The starting design was a 69-residue minibinder against maleylacetoacetate isomerase from Chytriomycetaceae.

Target sequence: MSNDKYQLFSYWRSSASWRVRAALLYKGIEHEIVPVNLVKGEHNSPDYLAKNPSGLVPTLTRGDLQLNQSPAILEYLEETYAQNPLLPPVSDPVGRAKVRALSAIIACDTHPIQNLSIIKKVASLRGKEGVDVEFAKWVIERGFTAYENMVAKTMGKYSYGDHLTIADLYLIAQHYNAVRFEVDLTPFPCISKIVATVSEEPCVKQSHPSSQPDAQ

Starting design: GDDDDDEGLTDAEKLLKKAKKYYKRKMGLSDDVDDDAITIDNLWDLAQDNKDDKEFKKQIIELEAMMFN

Computed backbone of the complex, before any changes:
């Protein structure tokens, strides 16, 4: 019985799933995509909740290994697989901290706050049905303002120097959301330049939501 | 009919179904065209190209927001 194959429980439009799909491809790690349809509520099923009690995607499994939370999964992959590193080397703790700080603007301050449950609750509190798109846009604009100001000091071809890092994986997925919420991106020229470069990476193209088996 | 099709659907599924019905009508397609032939990108592109229908555009942005995670 093969316990060596990774399975990534993934939803095609999930930012967090995209980060991990891209990292697996960049490191050349063999894996299977197992779709979880969030539109149909499959993330709330008892079978899925047994794998991920938070009811979120992604979940990475291999045999008895079950990992949730894309930041934790990315760190696990970096600690386990030395090829094609996505962080500065251990000898550069300042660089590692700066890459992680850029990543955290998105992982902590932006993506969770513009996510569905929050923007739906905000709409409800404002006496509106549906979702509050204006709130989502404001959250993204706030996060991109912070990211733009920081990345202006660290960027080369990518968010940190001339090498792809986890910061770029967080950025590309958040930028996709920014486009679809119609955020005005003209104030963010550094982000736009980095995204143009990152979008050409084979791992980013192959992991793109529209390239996934569950794309709608 | 239509009531049976909506039973048990999430808010996102209902909005997606409505948007695909609008797409078929706007593009001159038969109601019999398989909904699975119409992609989210098709709906997005129609909304971007149809600047005069601000309500449809708003609905598609809301649909996008419901599909992100």
């Amino acid at each position: 019985m093969s316990n060596d194959k990774y399975q990534l429980f993934s939803y095609w439009r999930s930012s967090a799933s995209w980060r991990v799909r891209a990292a697996l491809l960049y490191k050349g790690i063999e894996h299977e995509i197992v779709p979880v349809n969030l539109v149909k509520g499959e993330h709330n099923s008892p079978d899925y909740l047994a794998k991920n009690p938070s009811g979120l995607v992604p979940t990475l499994t291999r045999g008895d290994l079950q990992l949730n939370q894309s930041p934790a999964i990315l760190e696990y992959l970096e600690e386990t697989y030395a090829q094609n590193p996505l962080l500065p080397p251990v000898s550069d703790p300042v660089g590692r901290a700066k890459v992680r700080a850029l990543s955290a603007i998105i992982a902590c301050d932006t993506h969770p706050i513009q996510n569905l449950s929050i923007i739906k609750k905000v709409a409800s509190l404002r006496g509106k049905e549906g979702v509050d798109v204006e709130f989502a846009k404001w959250v993204i604009e706030r996060g991109f303002t912070a990211y733009e100001n920081m990345v202006a000091k660290t960027m080369g071809k990518y968010s940190y120097g001339d090498h792809l890092t986890i910061a770029d994986l967080y950025l590309i997925a958040q930028h996709y959301n920014a486009v679809r919420f119609e955020v005005d991106l003209t104030p963010f020229p550094c982000i736009s330049k980095i995204v143009a470069t990152v979008s050409e990476e084979p791992c980013v193209k192959q992991s793109h939501p529209s390239s996934q088996p569950d794309a709608q | 009919g239509d009531d049976d099709d909506d039973e048990g659907l999430t808010d996102a599924e209902k909005l997606l179904k409505k948007a695909k019905k609008y797409y078929k009508r706007k593009m001159g397609l038969s109601d019999d065209v398989d909904d699975d032939a119409i992609t989210i990108d098709n709906l997005w592109d129609l909304a971007q190209d149809n600047k005069d229908d601000k309500e449809f555009k708003k609905q598609i942005i809301e649909l996008e927001a419901m599909m992100f995670n």

All structures and binding outcomes here were computed, and none was measured.

The binder's third and fourth helices lay against the target, with Asp41 and Glu64 forming salt bridges to target Arg180. Its tail, Phe68 and Asn69, reached between the target's Arg13 loop and the helices carrying His111 and Tyr176.

## Round 1: p.Glu13Arg and p.Ile40Val

Binder Glu13 had rested on target Val39 and Lys40, and binder Ile40 on target Trp12 and Gln216. Bearing these substitutions, the binder was predicted to bind with about unchanged strength, and the start remained the running best. Val40 kept isoleucine's contacts, suggesting the missing methyl group mattered little, while the new arginine only grazed its neighbours.

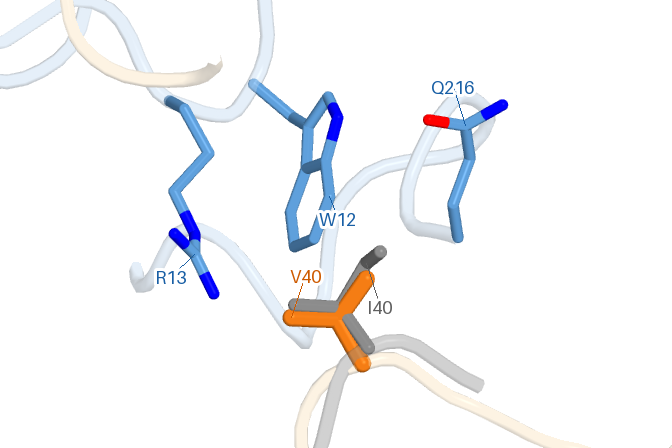
The p.Ile40Val change, old side chain gray and new orange, with target Trp12, Arg13 and Gln216 in blue. In every panel, a dashed line is a polar contact in that particular model; the text counts only contacts that most of the models share.

## Round 2: p.Ile40Phe and p.Asn69Ile

Binder Ile40 had lain against target Trp12 and Gln216. Binder Asn69 had touched target Leu38, its backbone hydrogen-bonding to Ser14, Ser15 and His111. The mutant was classed as affinity-reducing in the prediction and dropped. It could not be placed reliably, so no contacts explained the loss.

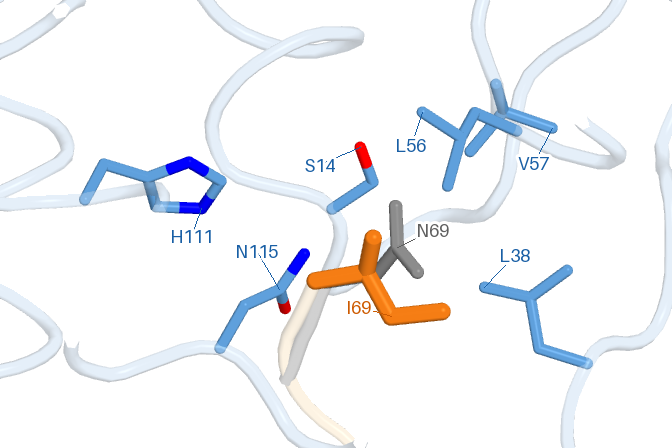
The p.Asn69Ile change among target Ser14, Leu38, His111 and Asn115.

## Round 3: p.Met67Gly and p.Phe68Tyr

Binder Met67 had contacted target Tyr11 and Val39, and binder Phe68 target Arg13, Tyr176, Asn177 and Arg180. With both changes present, the binder's hold was expected to loosen, and neither was kept. Gly67 made only glancing contact, and Tyr68 no longer packed against target Arg13 or Tyr176. Glycine's flexibility or tyrosine's hydroxyl may have unsettled the tail.

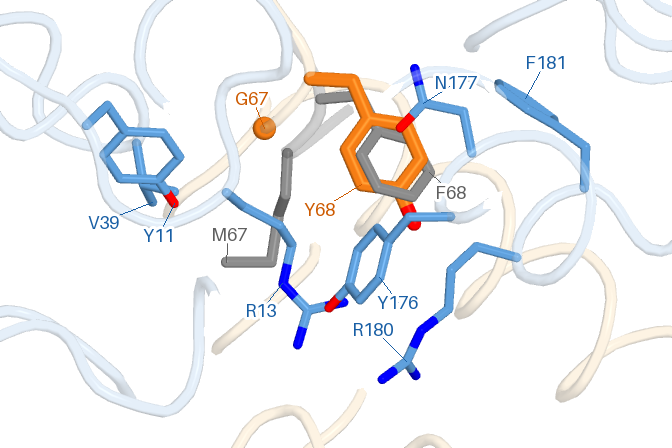
The p.Phe68Tyr and p.Met67Gly changes with target Tyr11, Arg13, Val39, Tyr176 and Arg180.

## Round 4: p.Ile40Pro and p.Asp41Glu

Binder Ile40 had shared a backbone hydrogen bond with target Gln216, while binder Asp41 paired with target Arg180. So substituted, the binder was predicted to bind less strongly, and the running best stood. Glu41 reached both target Arg13 and Arg180, but Pro40 lost the backbone bond. Proline has no amide hydrogen to donate, a plausible cause, though it was not tested alone.

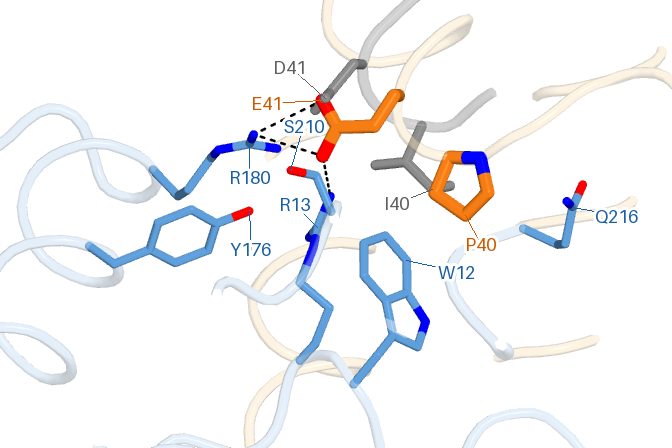
The p.Ile40Pro and p.Asp41Glu changes beside target Trp12, Arg13, Arg180 and Gln216.

## Round 5: p.Thr39Val and p.Phe68Arg

Binder Thr39 had leaned on target Gln216, and binder Phe68 on the patch including target Arg13 and Arg180. The computed classification was strongly affinity-reducing, and the pair was discarded. No dependable binding arrangement emerged, but another positive charge beside those arginines may have been repelled.

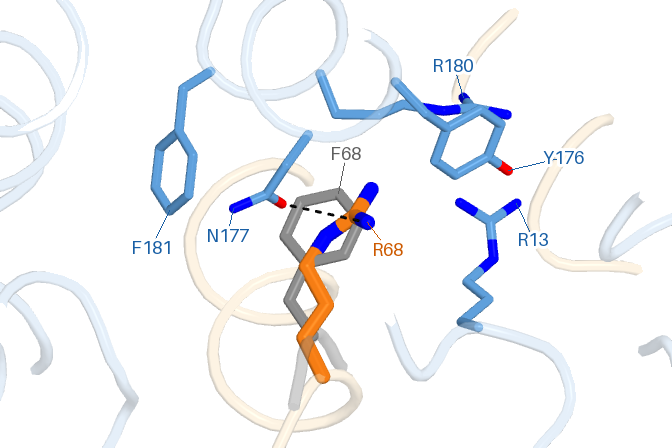
The p.Phe68Arg change with target Arg13, Tyr176, Asn177, Arg180 and Phe181.

## Round 6: p.Ile40Leu and p.Met67Leu

Binder Ile40 had touched target Trp12 and Gln216, and binder Met67 target Val39 and Tyr11. With the leucines in place, the modelled hold loosened, so they were set aside. Leu40 stopped packing against target Gln216, and Leu67 lost the backbone hydrogen bond to target Tyr11. Either loss could have contributed.

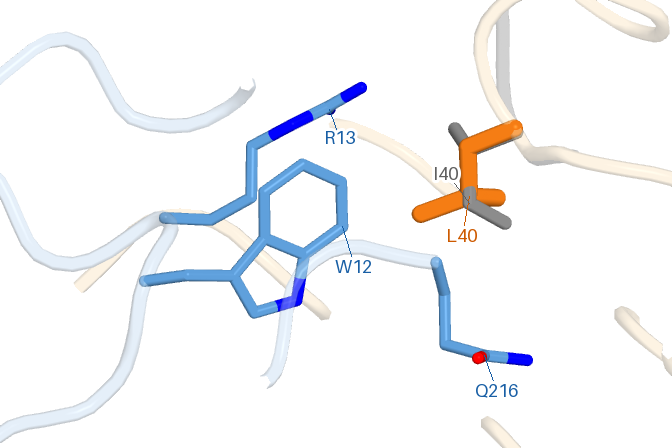
The p.Ile40Leu change near target Trp12, Arg13 and Gln216.

## Round 7: p.Glu62Leu and p.Asn69Gln

Binder Glu62 had rested on target Val131, and binder Asn69 on target Leu38. Carrying this pair, the binder was predicted to bind more strongly and became the running best. Gln69 kept backbone bonds to target Ser15 and His111 and added packing against Tyr11, Ser14 and Leu116, while Leu62 only skimmed the target. Glutamine's longer reach was a plausible reason, although the changes were not separated.

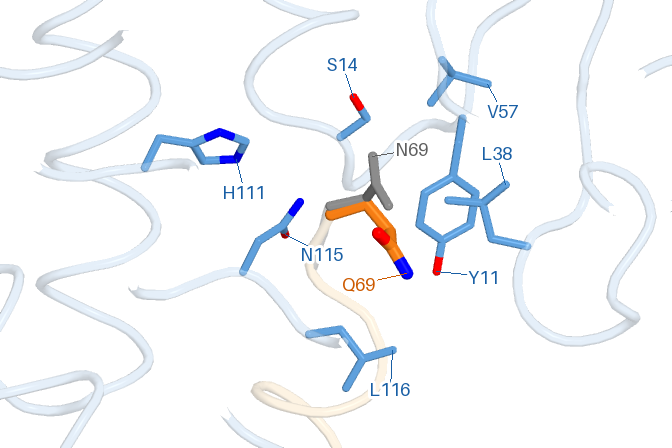
The p.Asn69Gln change among target Tyr11, Ser14, Leu38, His111 and Leu116.

## Round 8: p.Phe68Pro and p.Gln69Asn

Binder Phe68 had sat against target Arg13, Tyr176, Asn177, Arg180 and Phe181, with binder Gln69 packing against target Tyr11, Ser14, Leu38 and Leu116. The prediction classed this mutant as sharply affinity-reducing, and it was dropped. Pro68 shifted to target Tyr11, Leu38 and Leu116. New hydrogen bonds from Asn69 apparently could not make up for the vacated patch.

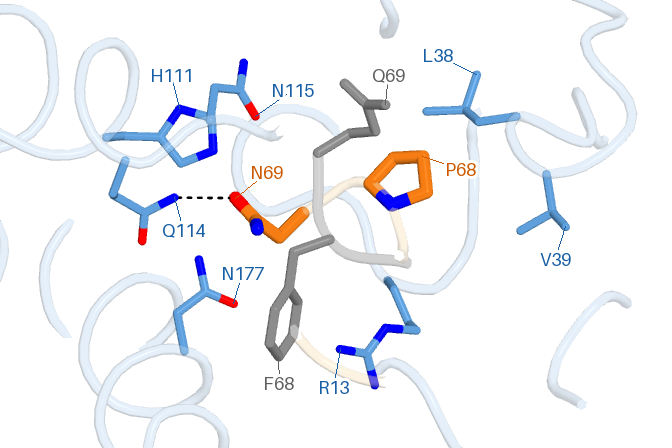
The p.Gln69Asn and p.Phe68Pro changes with target Arg13, Leu38, His111, Gln114 and Asn177.

## Round 9: p.Glu64Tyr and p.Phe68Leu

Binder Glu64 had formed salt bridges with target Arg13 and Arg180, both also touched by binder Phe68. Given these changes, the hold was expected to loosen greatly, and the running best stayed. The placement was too uncertain to read contacts from, though replacing the arginines' acidic partner with a bulky ring may have hurt.

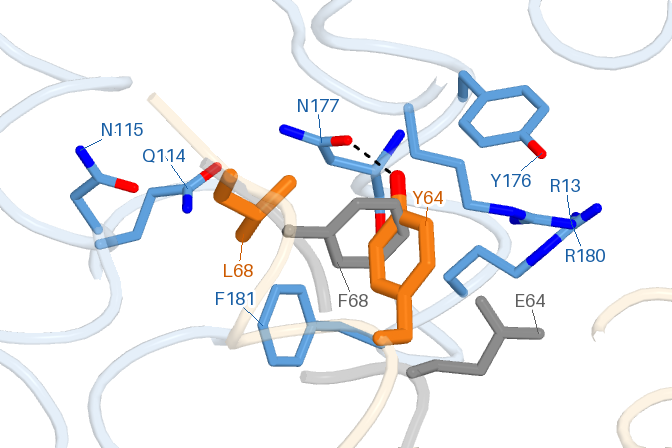
The p.Phe68Leu and p.Glu64Tyr changes beside target Arg13, Tyr176, Arg180 and Phe181.

## Round 10: p.Ile61Val and p.Phe68Ile

Binder Ile61 had contacted target Val133 and Glu182, and binder Phe68 the patch around target Tyr176. Bearing both substitutions, the binder was predicted to bind far more strongly and became the running best. Both new residues kept the same partners, and binder Glu13 gained a salt bridge to target Lys40. The contacts hardly explained so large a gain; smaller branched side chains perhaps seated better at one or both sites.

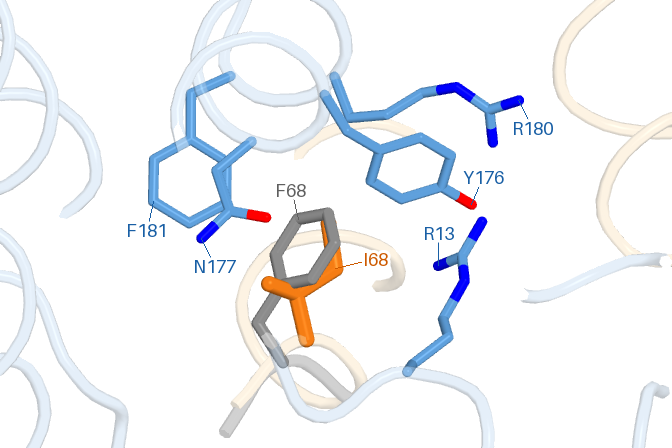
The p.Phe68Ile change among target Arg13, Tyr176, Asn177, Arg180 and Phe181.

## Round 11: p.Ala12Glu and p.Glu64Leu

Binder Ala12 had brushed target Val39, while binder Glu64 bridged target Arg13 and Arg180. This mutant was computed to be strongly affinity-reducing and was not kept. It had no trustworthy placement, but leucine's inability to pair with the arginines was a likely factor.

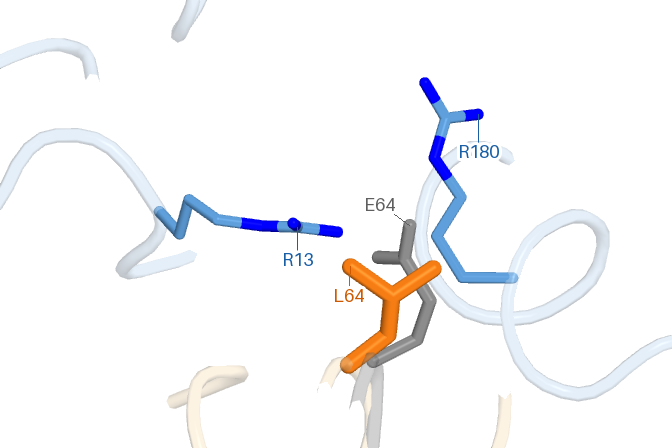
The p.Glu64Leu change with target Arg13 and Arg180.

## Round 12: p.Lys20Arg and p.Glu64Asn

Binder Lys20 had made no lasting contact, whereas binder Glu64 engaged target Arg13 and Arg180. With this pair present, the predicted hold stayed about level, leaving the running best in place. Arg20 grazed target Gln216, and Asn64 hydrogen-bonded to target Arg13 while resting on Arg180. A neutral polar group could apparently stand in for the charge.

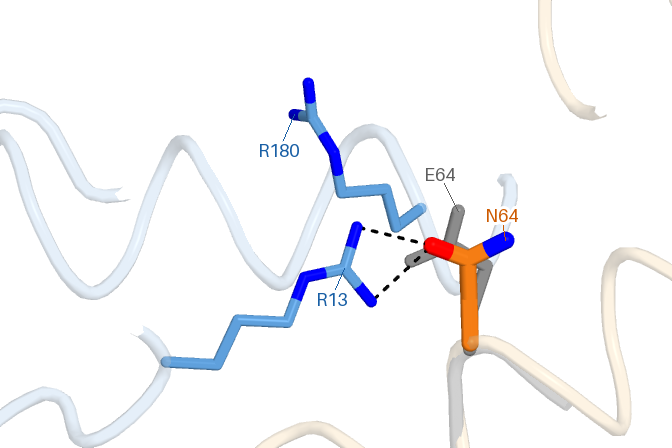
The p.Glu64Asn change beside target Arg13 and Arg180.

## Round 13: p.Ile40Val and p.Met66Leu

Binder Ile40 had lain on target Trp12 and Gln216, and binder Met66 on target Val131. The substituted binder was modelled as binding about equally strongly and was not carried forward. Val40 preserved its contacts, while Leu66 touched the target only lightly, suggesting that methionine's packing there was dispensable.

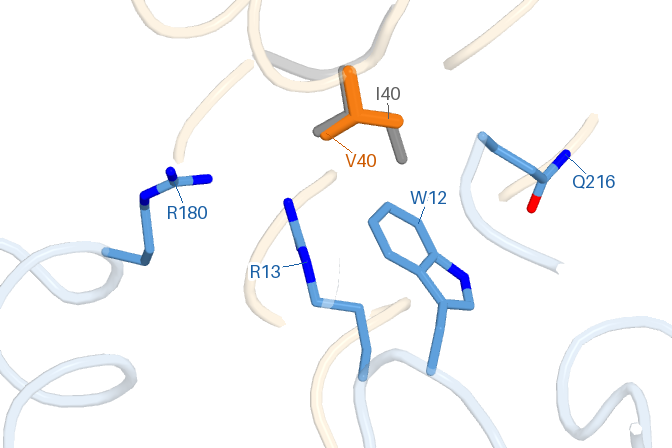
The p.Ile40Val change with target Trp12, Arg13, Arg180 and Gln216.

## Round 14: p.Leu62Ile and p.Glu64Leu

Binder Leu62 had skimmed target Val131 and Val133, and binder Glu64 had paired with target Arg13 and Arg180. The predicted class was strongly affinity-reducing, and the mutant was discarded. Ile62 stayed peripheral, while Leu64 lay against both arginines without salt bridges. Together with rounds 11 and 12, this suggested that they needed a polar side chain opposite them.

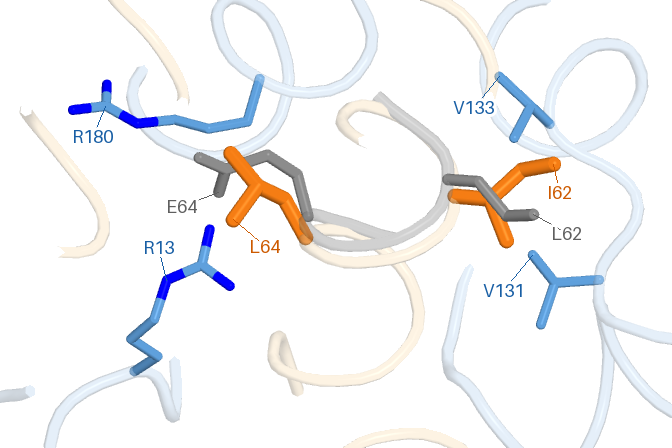
The p.Glu64Leu and p.Leu62Ile changes near target Arg13, Val131, Val133 and Arg180.

## Round 15: p.Lys20Arg and p.Ile40Val

Binder Lys20 had lacked a steady partner, and binder Ile40 had touched target Trp12 and Gln216. With both changes, the hold was expected to remain much the same, and neither was adopted. Arg20 just reached target Gln216, and Val40 kept the packing and backbone bond, which probably explained the tie.

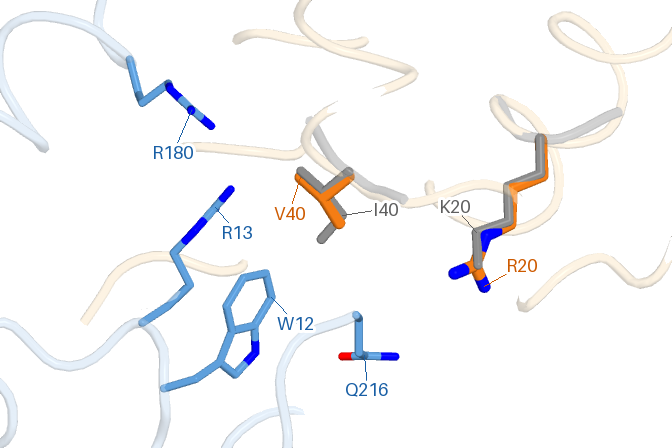
The p.Ile40Val and p.Lys20Arg changes with target Trp12, Arg13, Arg180 and Gln216.

## The final design

The overall best came from round 10 and carried p.Ile61Val, p.Glu62Leu, p.Phe68Ile and p.Asn69Gln. It was predicted to bind far more strongly than the start, with a confidently modelled interface.

Final sequence: GDDDDDEGLTDAEKLLKKAKKYYKRKMGLSDDVDDDAITIDNLWDLAQDNKDDKEFKKQIVLLEAMMIQ

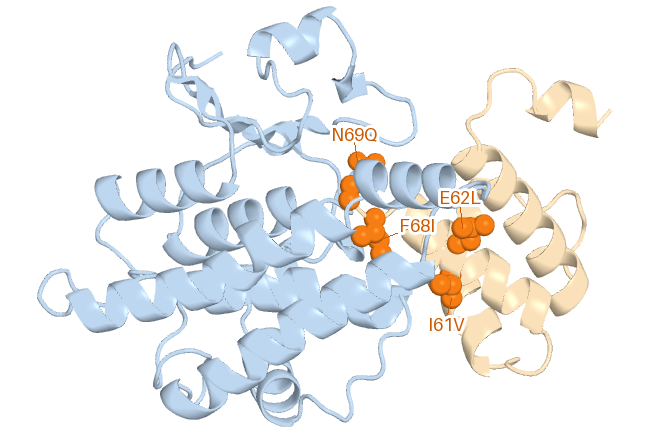
The final complex, target pale blue and binder pale orange, with side chains that differ from the start as orange spheres.

The predictions favored an interface carried by binder positions 40, 64, 68 and 69. Position 40 suited isoleucine or valine against target Trp12, with its backbone free to bond to target Gln216. Position 64 suited glutamate or asparagine facing target Arg13 and Arg180. The tail did best with isoleucine at 68 on the target's Tyr176 patch and glutamine at 69 reaching target Leu38 and Leu116, though these arrived with binder Val61 and Leu62, respectively.

Always within paired changes, the predictions disfavored proline, leucine or phenylalanine at binder position 40, glycine or leucine at 67, tyrosine at 68 and isoleucine at 69. The largest predicted losses came with leucine or tyrosine at 64 and arginine, proline or leucine at 68.